# Fitting a nanobody to the helices and sheet of a DUF4286 protein

This site on a DUF4286 domain-containing protein from Marinifilaceae poses a mixed chemical problem. Aromatic and aliphatic side chains lie where a helical segment meets a β-sheet, with lysines and other polar groups around them. A binder has to cover the greasy surface while compensating any polar group that it strips of water.

The target sequence: MIIYNTSYLIENSMEKDFCEWMKAKFIPLLKETGTFSSSYFCKVMVATEDDGLTYSLQLLFKNKDLFTKYLCSFEPRTKAVFQAKYKTDVMTFSTLLEEA

The starting nanobody: DVQLVESGGGLVQPGGSLRLSCAASGFTTRDSVEGWFRQAPGKEREFIGAIFVLFGTTYYADSEQGRFTISRDNSKNTLYLQMNSLRPEDTAVYYCAKYDVVASSSGPGEDLYYWGQGTLVTVSS

Modelled complex:
């Protein structure tokens, strides 16, 4: 199991529109790739939101080959769609996790 | 920034083999995709295949017929394309490309790939 986690740092004022677009447009676009088995879109719980909010999108891939397929065939386009919508307004960073 | 330099192109007879190299220099990460593309005269650039460097796992375009193999020498930061059973239809400029998986804020309209300048492969009798 490979977990591809992307964190999104957003301003508090963006939260409603960001979550609506992620759920209605972006996550369905990712699901159309047919590469990951499950996804979780979560608000990261923190002590204070003074400096903004963090959301996590986790994509769960059954194996490394499916993850590699996603990266090679789909991610350049899906990343471009995200960047066209938000450009530099949303900071993102990604991590890879393997089930222990 | 990353610089990519392809080499190993040339003239080869049908049925022959050729190995292309792509040396990467500059800032590089292991969480990146490195791939091969080709462009025949008058045609659009075509994806051949790629490797995810961190895992060493490869993915090939559905149209590939098992004649091409992608490999990498991590100690030399060099990507290879082994081409066997070459046909005249394989005549093209071959490009290597790299993109980093770790997302960073970048300007709008940026191509996610860094591209080499290409190396010409001609398959002819």
């Amino acid at each position: 199991m490979i977990i591809y986690n992307t964190s999104y740092l957003i301003e508090n004022s963006m939260e409603k529109d960001f979550c609506e677009w992620m759920k209605a447009k972006f996550i369905p676009l990712l699901k159309e790739t047919g590469t990951f088995s499950s996804s979780y879109f979560c608000k990261v719980m923190v002590a204070t939101e003074d400096d903004g909010l963090t959301y996590s999108l986790q994509l769960l891939f059954k194996n490394k080959d499916l993850f590699t397929k996603y990266l090679c065939s789909f991610e350049p386009r899906t990343k471009a769609v995200f960047q066209a919508k938000y450009k530099t307004d949303v900071m993102t960073f990604s991590t890879l996790l393997e089930e222990a | 920034d990353v610089q990519l330099v392809e080499s190993g192109g040339g003239l080869v007879q049908p049925g022959g083999s050729l190995r292309l190299s792509c040396a990467a220099s500059g800032f590089t990460t292991r969480d990146s995709v490195e791939g091969w593309f080709r462009q025949a005269p008058g045609k659009e650039r075509e994806f051949i295949g790629a490797i995810f460097v961190l895992f060493g796992t490869t993915y090939y375009a559905d149209s590939e017929q098992g004649r091409f193999t992608i490999s990498r020498d991590n100690s030399k930061n060099t990507l290879y394309l082994q081409m066997n059973s070459l046909r005249p239809e394989d005549t093209a400029v071959y490009y290597c490309a790299k993109y980093d998986v770790v997302a960073s804020s970048s300007g709008p309209g940026e191509d996610l790939y860094y591209w080499g300048q290409g190396t010409l492969v001609t398959v002819s009798s």

Structures and outcomes alike are computed predictions, not laboratory measurements. Numbering runs sequentially along each chain rather than by an antibody scheme. Each nanobody mutant is compared with the parent sequence, meaning the best design up to that point.

## 1. Phe55 to Met, Val102 to Leu

In CDR2, Phe55 lies against target Ile2, Lys64 and Phe67, while Val102 in CDR3 grazes target Ser94. With Met and Leu in their places, predicted affinity decreases sharply. The mutant cannot be placed reliably on the target. Loss of the aromatic ring is a plausible cause, but neither mutation is tested alone.

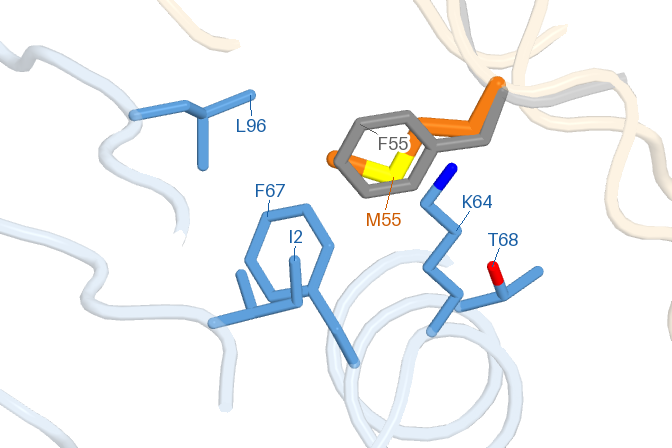
Phe55 to Met is overlaid on the parent's pose, with the old side chain gray, the new one orange, and target residues including Ile2, Lys64 and Phe67 blue. Here and below, any dashes link polar atoms that lie close in one sampled model; some don't hold up in repeat predictions, and the text doesn't count them.

## 2. Pro108 to Gly

Pro108 sits in CDR3 and makes no consistent contact with the target. The Gly mutant is predicted to bind better and becomes the parent sequence. Gly108 lightly touches target Pro76, Lys79 and Ala80, so removing the ring probably frees the loop to settle against the helix.

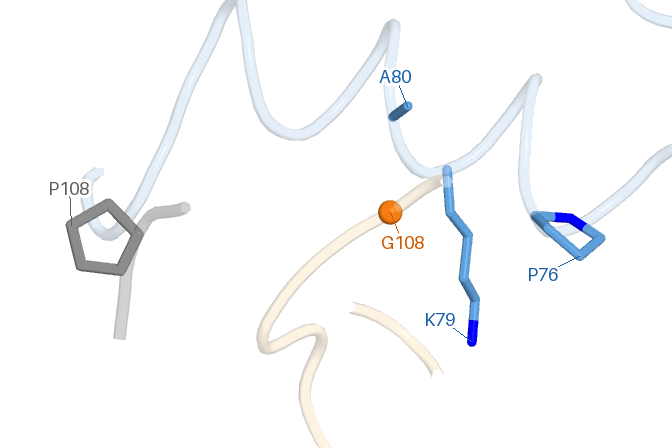
Pro108 to Gly is shown by target Pro76, Lys79 and Ala80, with the parent overlaid on the mutant's pose.

## 3. Ser106 to Pro

Nearby in CDR3, Ser106 just reaches target Gln83. With proline here the modelled interaction gets weaker, and the mutant is set aside. Pro106 brushes target Met91 instead, suggesting that in this background it shifts the loop's path.

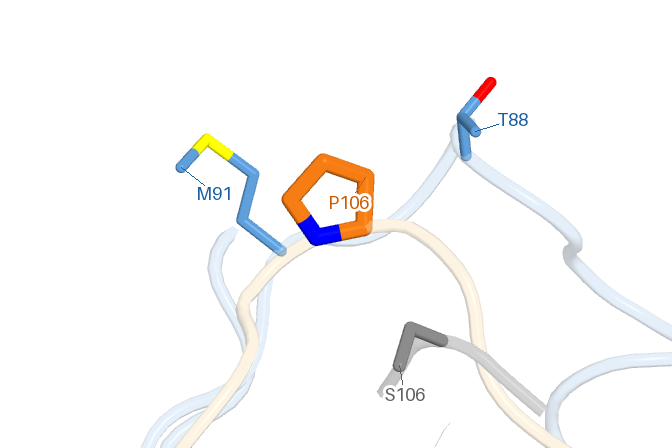
Ser106 to Pro is shown near target Thr88 and Met91, with the parent overlaid on the mutant's pose.

## 4. Phe52 to Asn

Phe52 of CDR2 nestles among target Phe67, Leu71 and Leu96. Asn is strongly disfavored by the calculation, and no dependable binding orientation emerges. A small polar amide is presumably a poor cover for this hydrophobic patch.

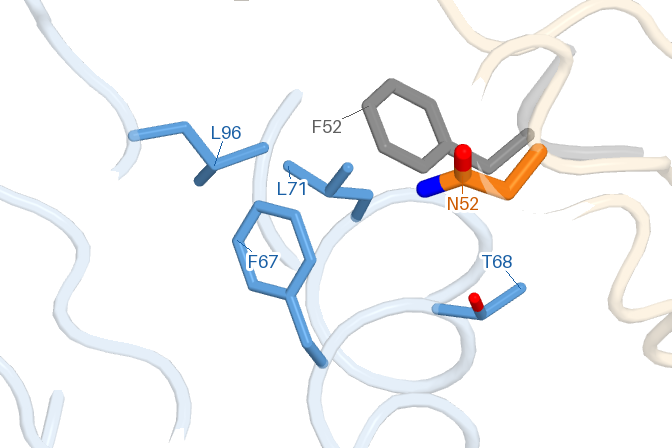
Phe52 to Asn is shown with target Phe67, Thr68, Leu71 and Leu96.

## 5. Asp31 to Glu, Ser106 to Pro

Asp31 in CDR1 has no regular partner on the target, and Ser106 skims target Gln83. Mutating both leaves predicted affinity about the same, so the parent sequence stays. Glu31 also lacks a partner, while the Pro106 backbone hydrogen-bonds to target Gln83. That bond may offset the proline's cost, though the contacts do not explain how Glu31 would matter.

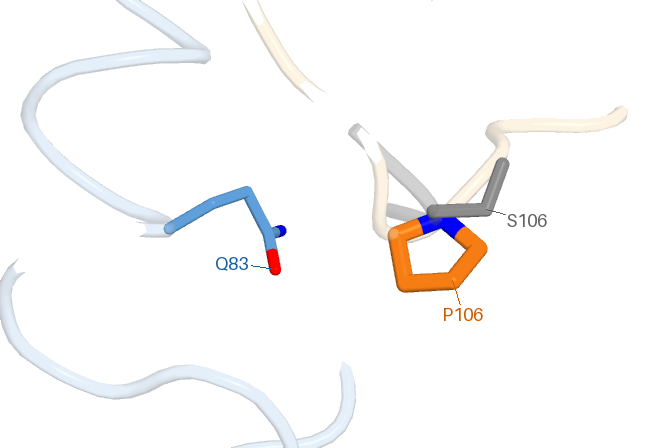
Ser106 to Pro is shown beside target Gln83.

## 6. Thr57 to Ser

Thr57 in CDR2 rests on target Thr68 and hydrogen-bonds to it. The Ser mutant is predicted to bind about as well and is not carried forward. Both contacts survive, which suggests that the methyl group is dispensable.

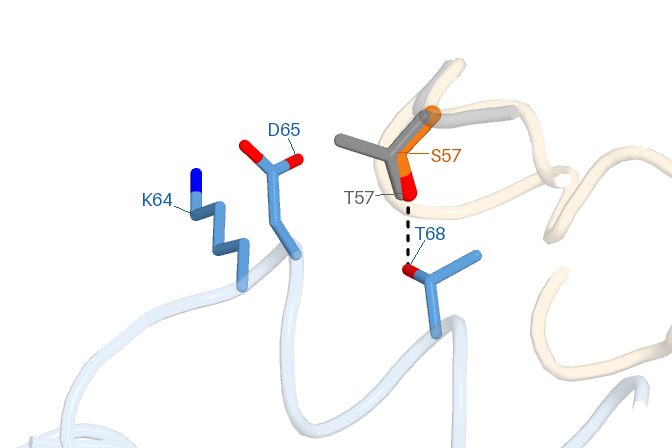
Thr57 to Ser is shown with target Lys64, Asp65 and Thr68.

## 7. Gly109 to Leu

Gly109 in CDR3 shares a main-chain hydrogen bond with target Pro76. With leucine, the modelled interaction gets much weaker. Leu109 leans on that proline, but the bond is gone. A side chain here probably prevents the close approach or backbone conformation that glycine allows.

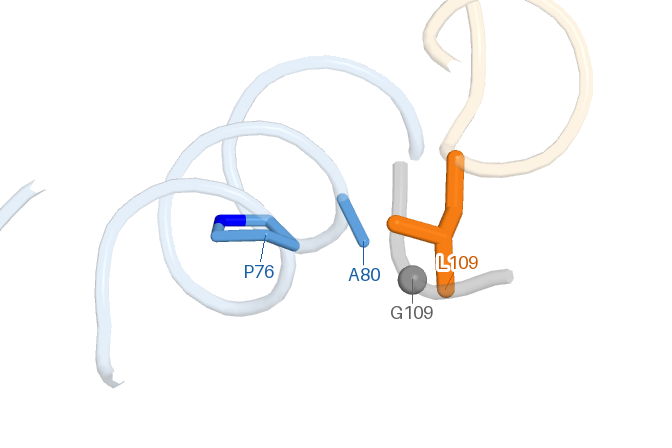
Gly109 to Leu is shown next to target Pro76 and Ala80.

## 8. Phe52 to Leu

An aliphatic side chain now replaces the ring that covers target Phe67, Leu71 and Leu96. Predicted affinity decreases steeply. Leu52 contacts target Phe67, Thr68 and Leu71 on the helix but misses Leu96 on the strand. Hydrophobicity alone seems insufficient without the reach to span both elements.

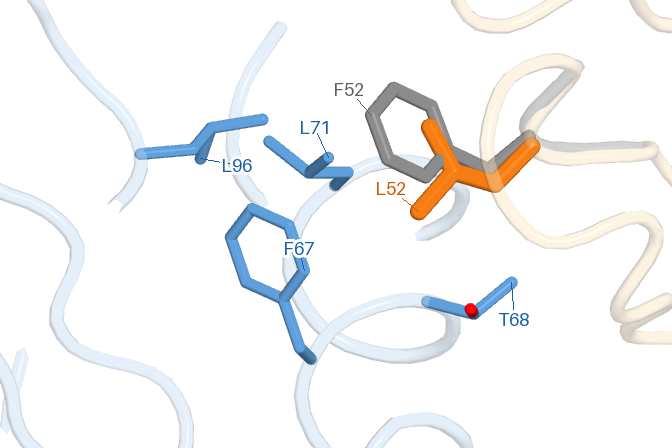
Phe52 to Leu is shown among target Phe67, Thr68, Leu71 and Leu96.

## 9. Asp100 to Leu, Ser106 to Phe

Within CDR3, Asp100 has no persistent target contact and Ser106 only grazes target Gln83. The double mutant is predicted to bind far worse. Phe106 meets target Met91 and the binder's Gly108 backbone gains a hydrogen bond to target Gln83, while Leu100 finds no partner. These contacts do not explain the decline; perhaps Asp100 helps shape the loop.

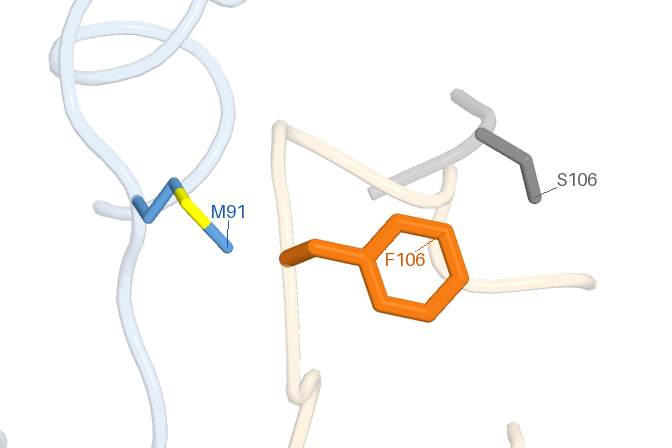
Ser106 to Phe is shown by target Met91, with the parent overlaid on the mutant's pose.

## 10. Ser104 to Pro, Ser106 to Pro

These CDR3 serines make glancing contacts with target Thr92 and Gln83, respectively. Predicted affinity increases, and both prolines join the parent sequence. Pro104 sits against target Phe93, Pro106 still brushes target Gln83, and the binder's Val102 gains a main-chain hydrogen bond with target Ser94.

The pair may stiffen the loop in a shape that follows the strand. Since Pro106 alone is disfavored, Pro104 appears important, either by itself or through cooperation between the two.

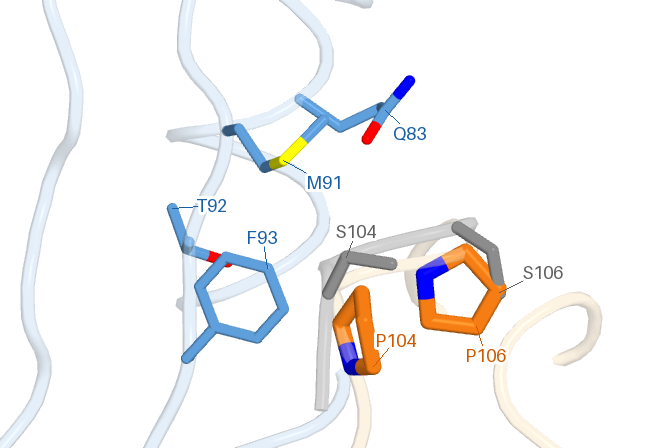
Ser104 to Pro and Ser106 to Pro are shown with target Gln83, Met91, Thr92 and Phe93.

## 11. Asp31 to Glu, Tyr59 to Asn, Val102 to Ala

Asp31 now just reaches target Leu96. Tyr59 in CDR2 lies across target Lys69, Cys72 and Ser73, hydrogen-bonding to the last, and Val102 has both packing and its main-chain bond with target Ser94. The triple mutant is favored by the calculation and becomes the parent sequence.

Asn59 keeps the bond to target Ser73 and contacts target Thr68, Lys69 and Cys72. Glu31 remains marginal, and Ala102 retains only a light touch on target Ser94. A compact amide may suit this polar stretch of helix, but the gain cannot be assigned to one mutation.

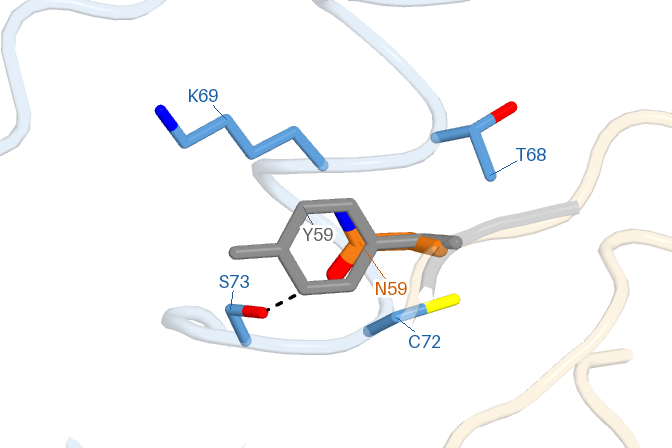
Tyr59 to Asn is shown against target Thr68, Lys69, Cys72 and Ser73.

## 12. Phe52 to Leu, Asn59 to Arg

Phe52 spans target Phe67, Leu71 and Leu96, while Asn59 sits by target Lys69 and bonds to Ser73. With Leu and Arg, the modelled interaction gets weaker. Leu52 again misses target Leu96, and Arg59 keeps the hydrogen bond but brings positive charge close to target Lys69. The binder also loses its Phe47 contact with target Cys72 and its Tyr99 bond to the target Leu71 backbone. Shorter reach and repulsion may both contribute.

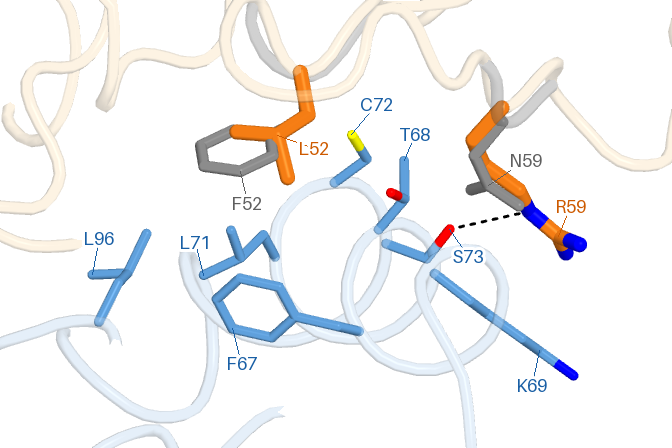
Phe52 to Leu and Asn59 to Arg are shown with target residues including Phe67, Lys69, Leu71, Ser73 and Leu96.

## 13. Ala50 to Val, Gly107 to Leu

Ala50 in CDR2 abuts target Cys72, and Gly107 in CDR3 skims target Lys79 and Gln83. Enlarging both decreases predicted affinity greatly. The new residues keep the same partners, but binder Phe47 loses target Cys72 and binder Asn59 loses target Thr68. Crowding at either mutated position could be displacing the nanobody.

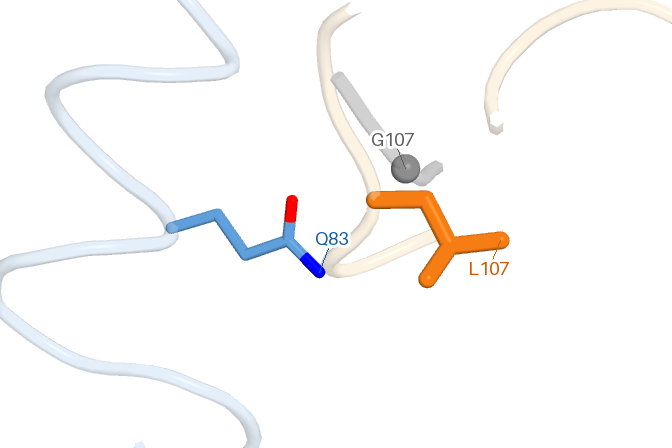
Gly107 to Leu is shown near target Gln83.

## 14. Gly108 to Trp, Gly109 to Phe

The backbones of these CDR3 glycines hydrogen-bond to target Gln83 and Pro76, respectively. The aromatic pair is predicted to bind worse. Both bonds disappear, Trp108 finds no lasting contact, and Phe109 merely grazes target Gln83. The bulky rings probably hold the loop away from the helix.

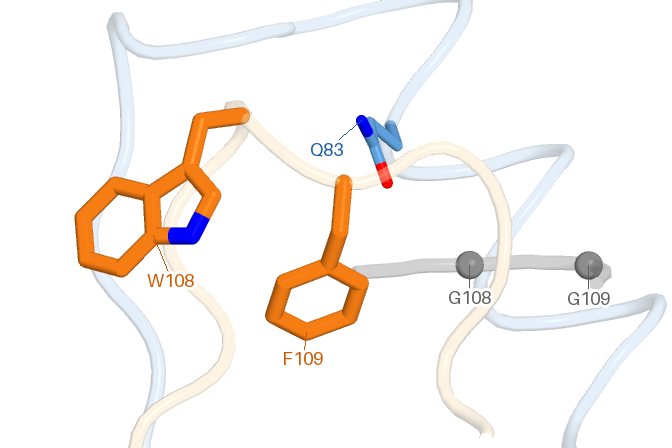
Gly108 to Trp and Gly109 to Phe are shown by target Gln83, with the parent overlaid on the mutant's pose.

## 15. Thr58 to Leu, Ser105 to Gln, Gly107 to Leu

Thr58 in CDR2 brushes target Thr68. In CDR3, Ser105 bonds to the target Thr92 backbone through both its main chain and its hydroxyl, and Gly107 lightly touches target Lys79 and Gln83. The calculation disfavors this mutant.

Leu58 behaves like the threonine, Gln105 keeps only the main-chain bond, and Leu107 loses contact. Binder Gly109 also gives up its bond to target Pro76. The missing hydroxyl, a disturbed glycine stretch, or both may be responsible.

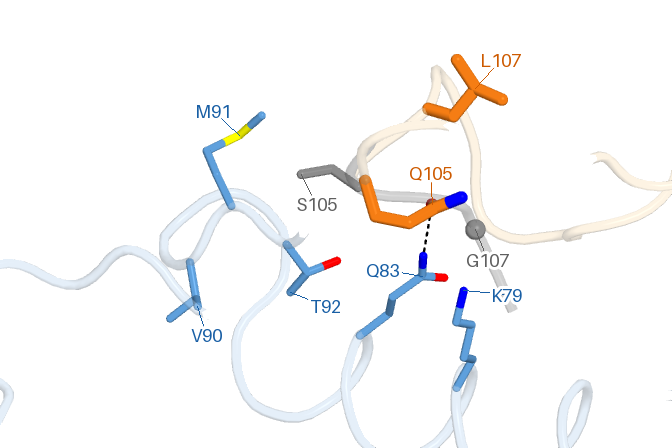
Ser105 to Gln and Gly107 to Leu are shown with target Lys79, Gln83, Val90, Met91 and Thr92.

## 16. Thr58 to Tyr

Thr58, at the fringe of target Thr68, is now mutated alone. The modelled interaction is essentially unchanged, and the parent sequence is retained. Tyr58 is just as peripheral, which probably explains the tolerance. Binder Tyr99 trades its bond to the target Leu71 backbone for packing against target Glu75.

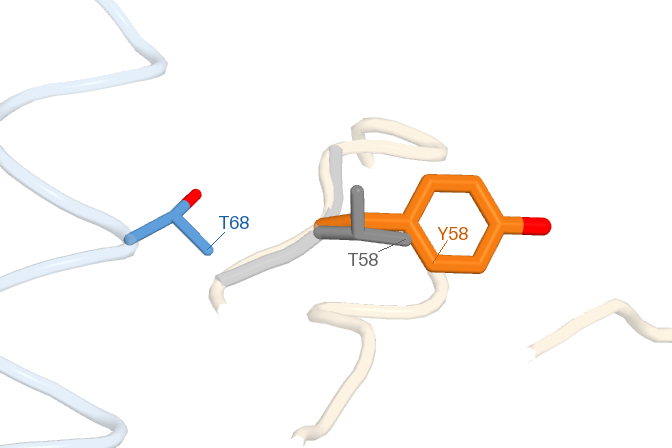
Thr58 to Tyr is shown beside target Thr68.

## 17. Phe52 to Asn, Gly107 to Ile

Phe52 covers target Phe67, Leu71 and Leu96, and Gly107 passes close to target Lys79 and Gln83. This mutant is predicted to bind much worse. Asn52 leaves the patch and hydrogen-bonds to target Thr68. The Ile107 backbone bonds to target Gln83, binder Tyr99 switches its bond from target Leu71 to Lys79, and binder Gly109 loses its bond to target Pro76. The new polar contacts apparently cannot repay these losses.

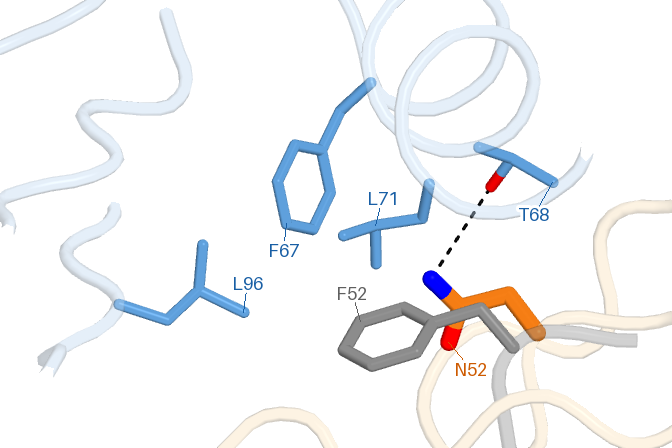
Phe52 to Asn is shown amid target Phe67, Thr68, Leu71 and Leu96.

## What this target wants from a binder

The best design overall is mutant 11: DVQLVESGGGLVQPGGSLRLSCAASGFTTRESVEGWFRQAPGKEREFIGAIFVLFGTTNYADSEQGRFTISRDNSKNTLYLQMNSLRPEDTAVYYCAKYDVAAPSPGGGEDLYYWGQGTLVTVSS

It carries Asp31 to Glu, Tyr59 to Asn, Val102 to Ala, Ser104 to Pro, Ser106 to Pro and Pro108 to Gly. It is predicted to bind far better than the start, with a confidently modelled interface.

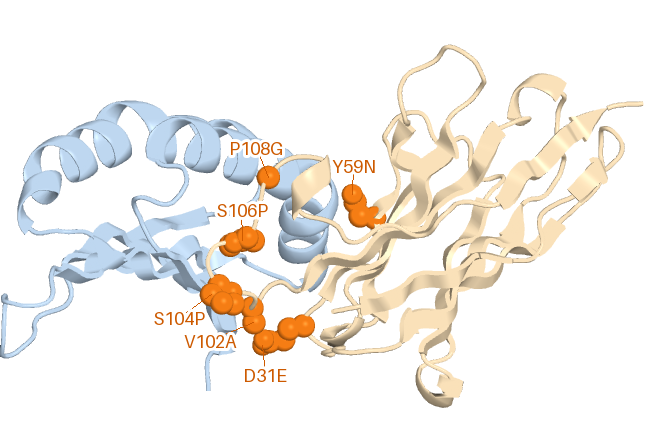
The final complex is shown with the target pale blue, the binder pale orange, and side chains that differ from the start as orange spheres.

The predictions favor an aromatic core in CDR2. Phe52 bridges target Phe67, Leu71 and Leu96, and Phe55 extends the cover to target Ile2 and Lys64. Binder Val33 and Val101 flank target Leu71, while Phe47 and a small Ala50 meet target Cys72. Around this core, the models favor neutral hydrogen-bonding groups: a hydroxyl at binder position 57 for target Thr68, Asn59 for target Ser73, and Tyr99 for target Glu75 and the Leu71 backbone.

In CDR3, the predictions favor backbone fit. Prolines at 104 and 106, taken together, frame Ser105 as it bonds to target Thr92. Glycines at 108 and 109 bring the main chain to target Gln83 and Pro76, and binder Leu112 and Tyr113 cover that proline.

The calculations argue against smaller or polar residues at binder position 52 and bulk at 109. On the evidence of combined mutations only, they also discourage bulk at 50, 107 or 108, positive charge at 59, and giving up Phe55, Asp100 or Ser105.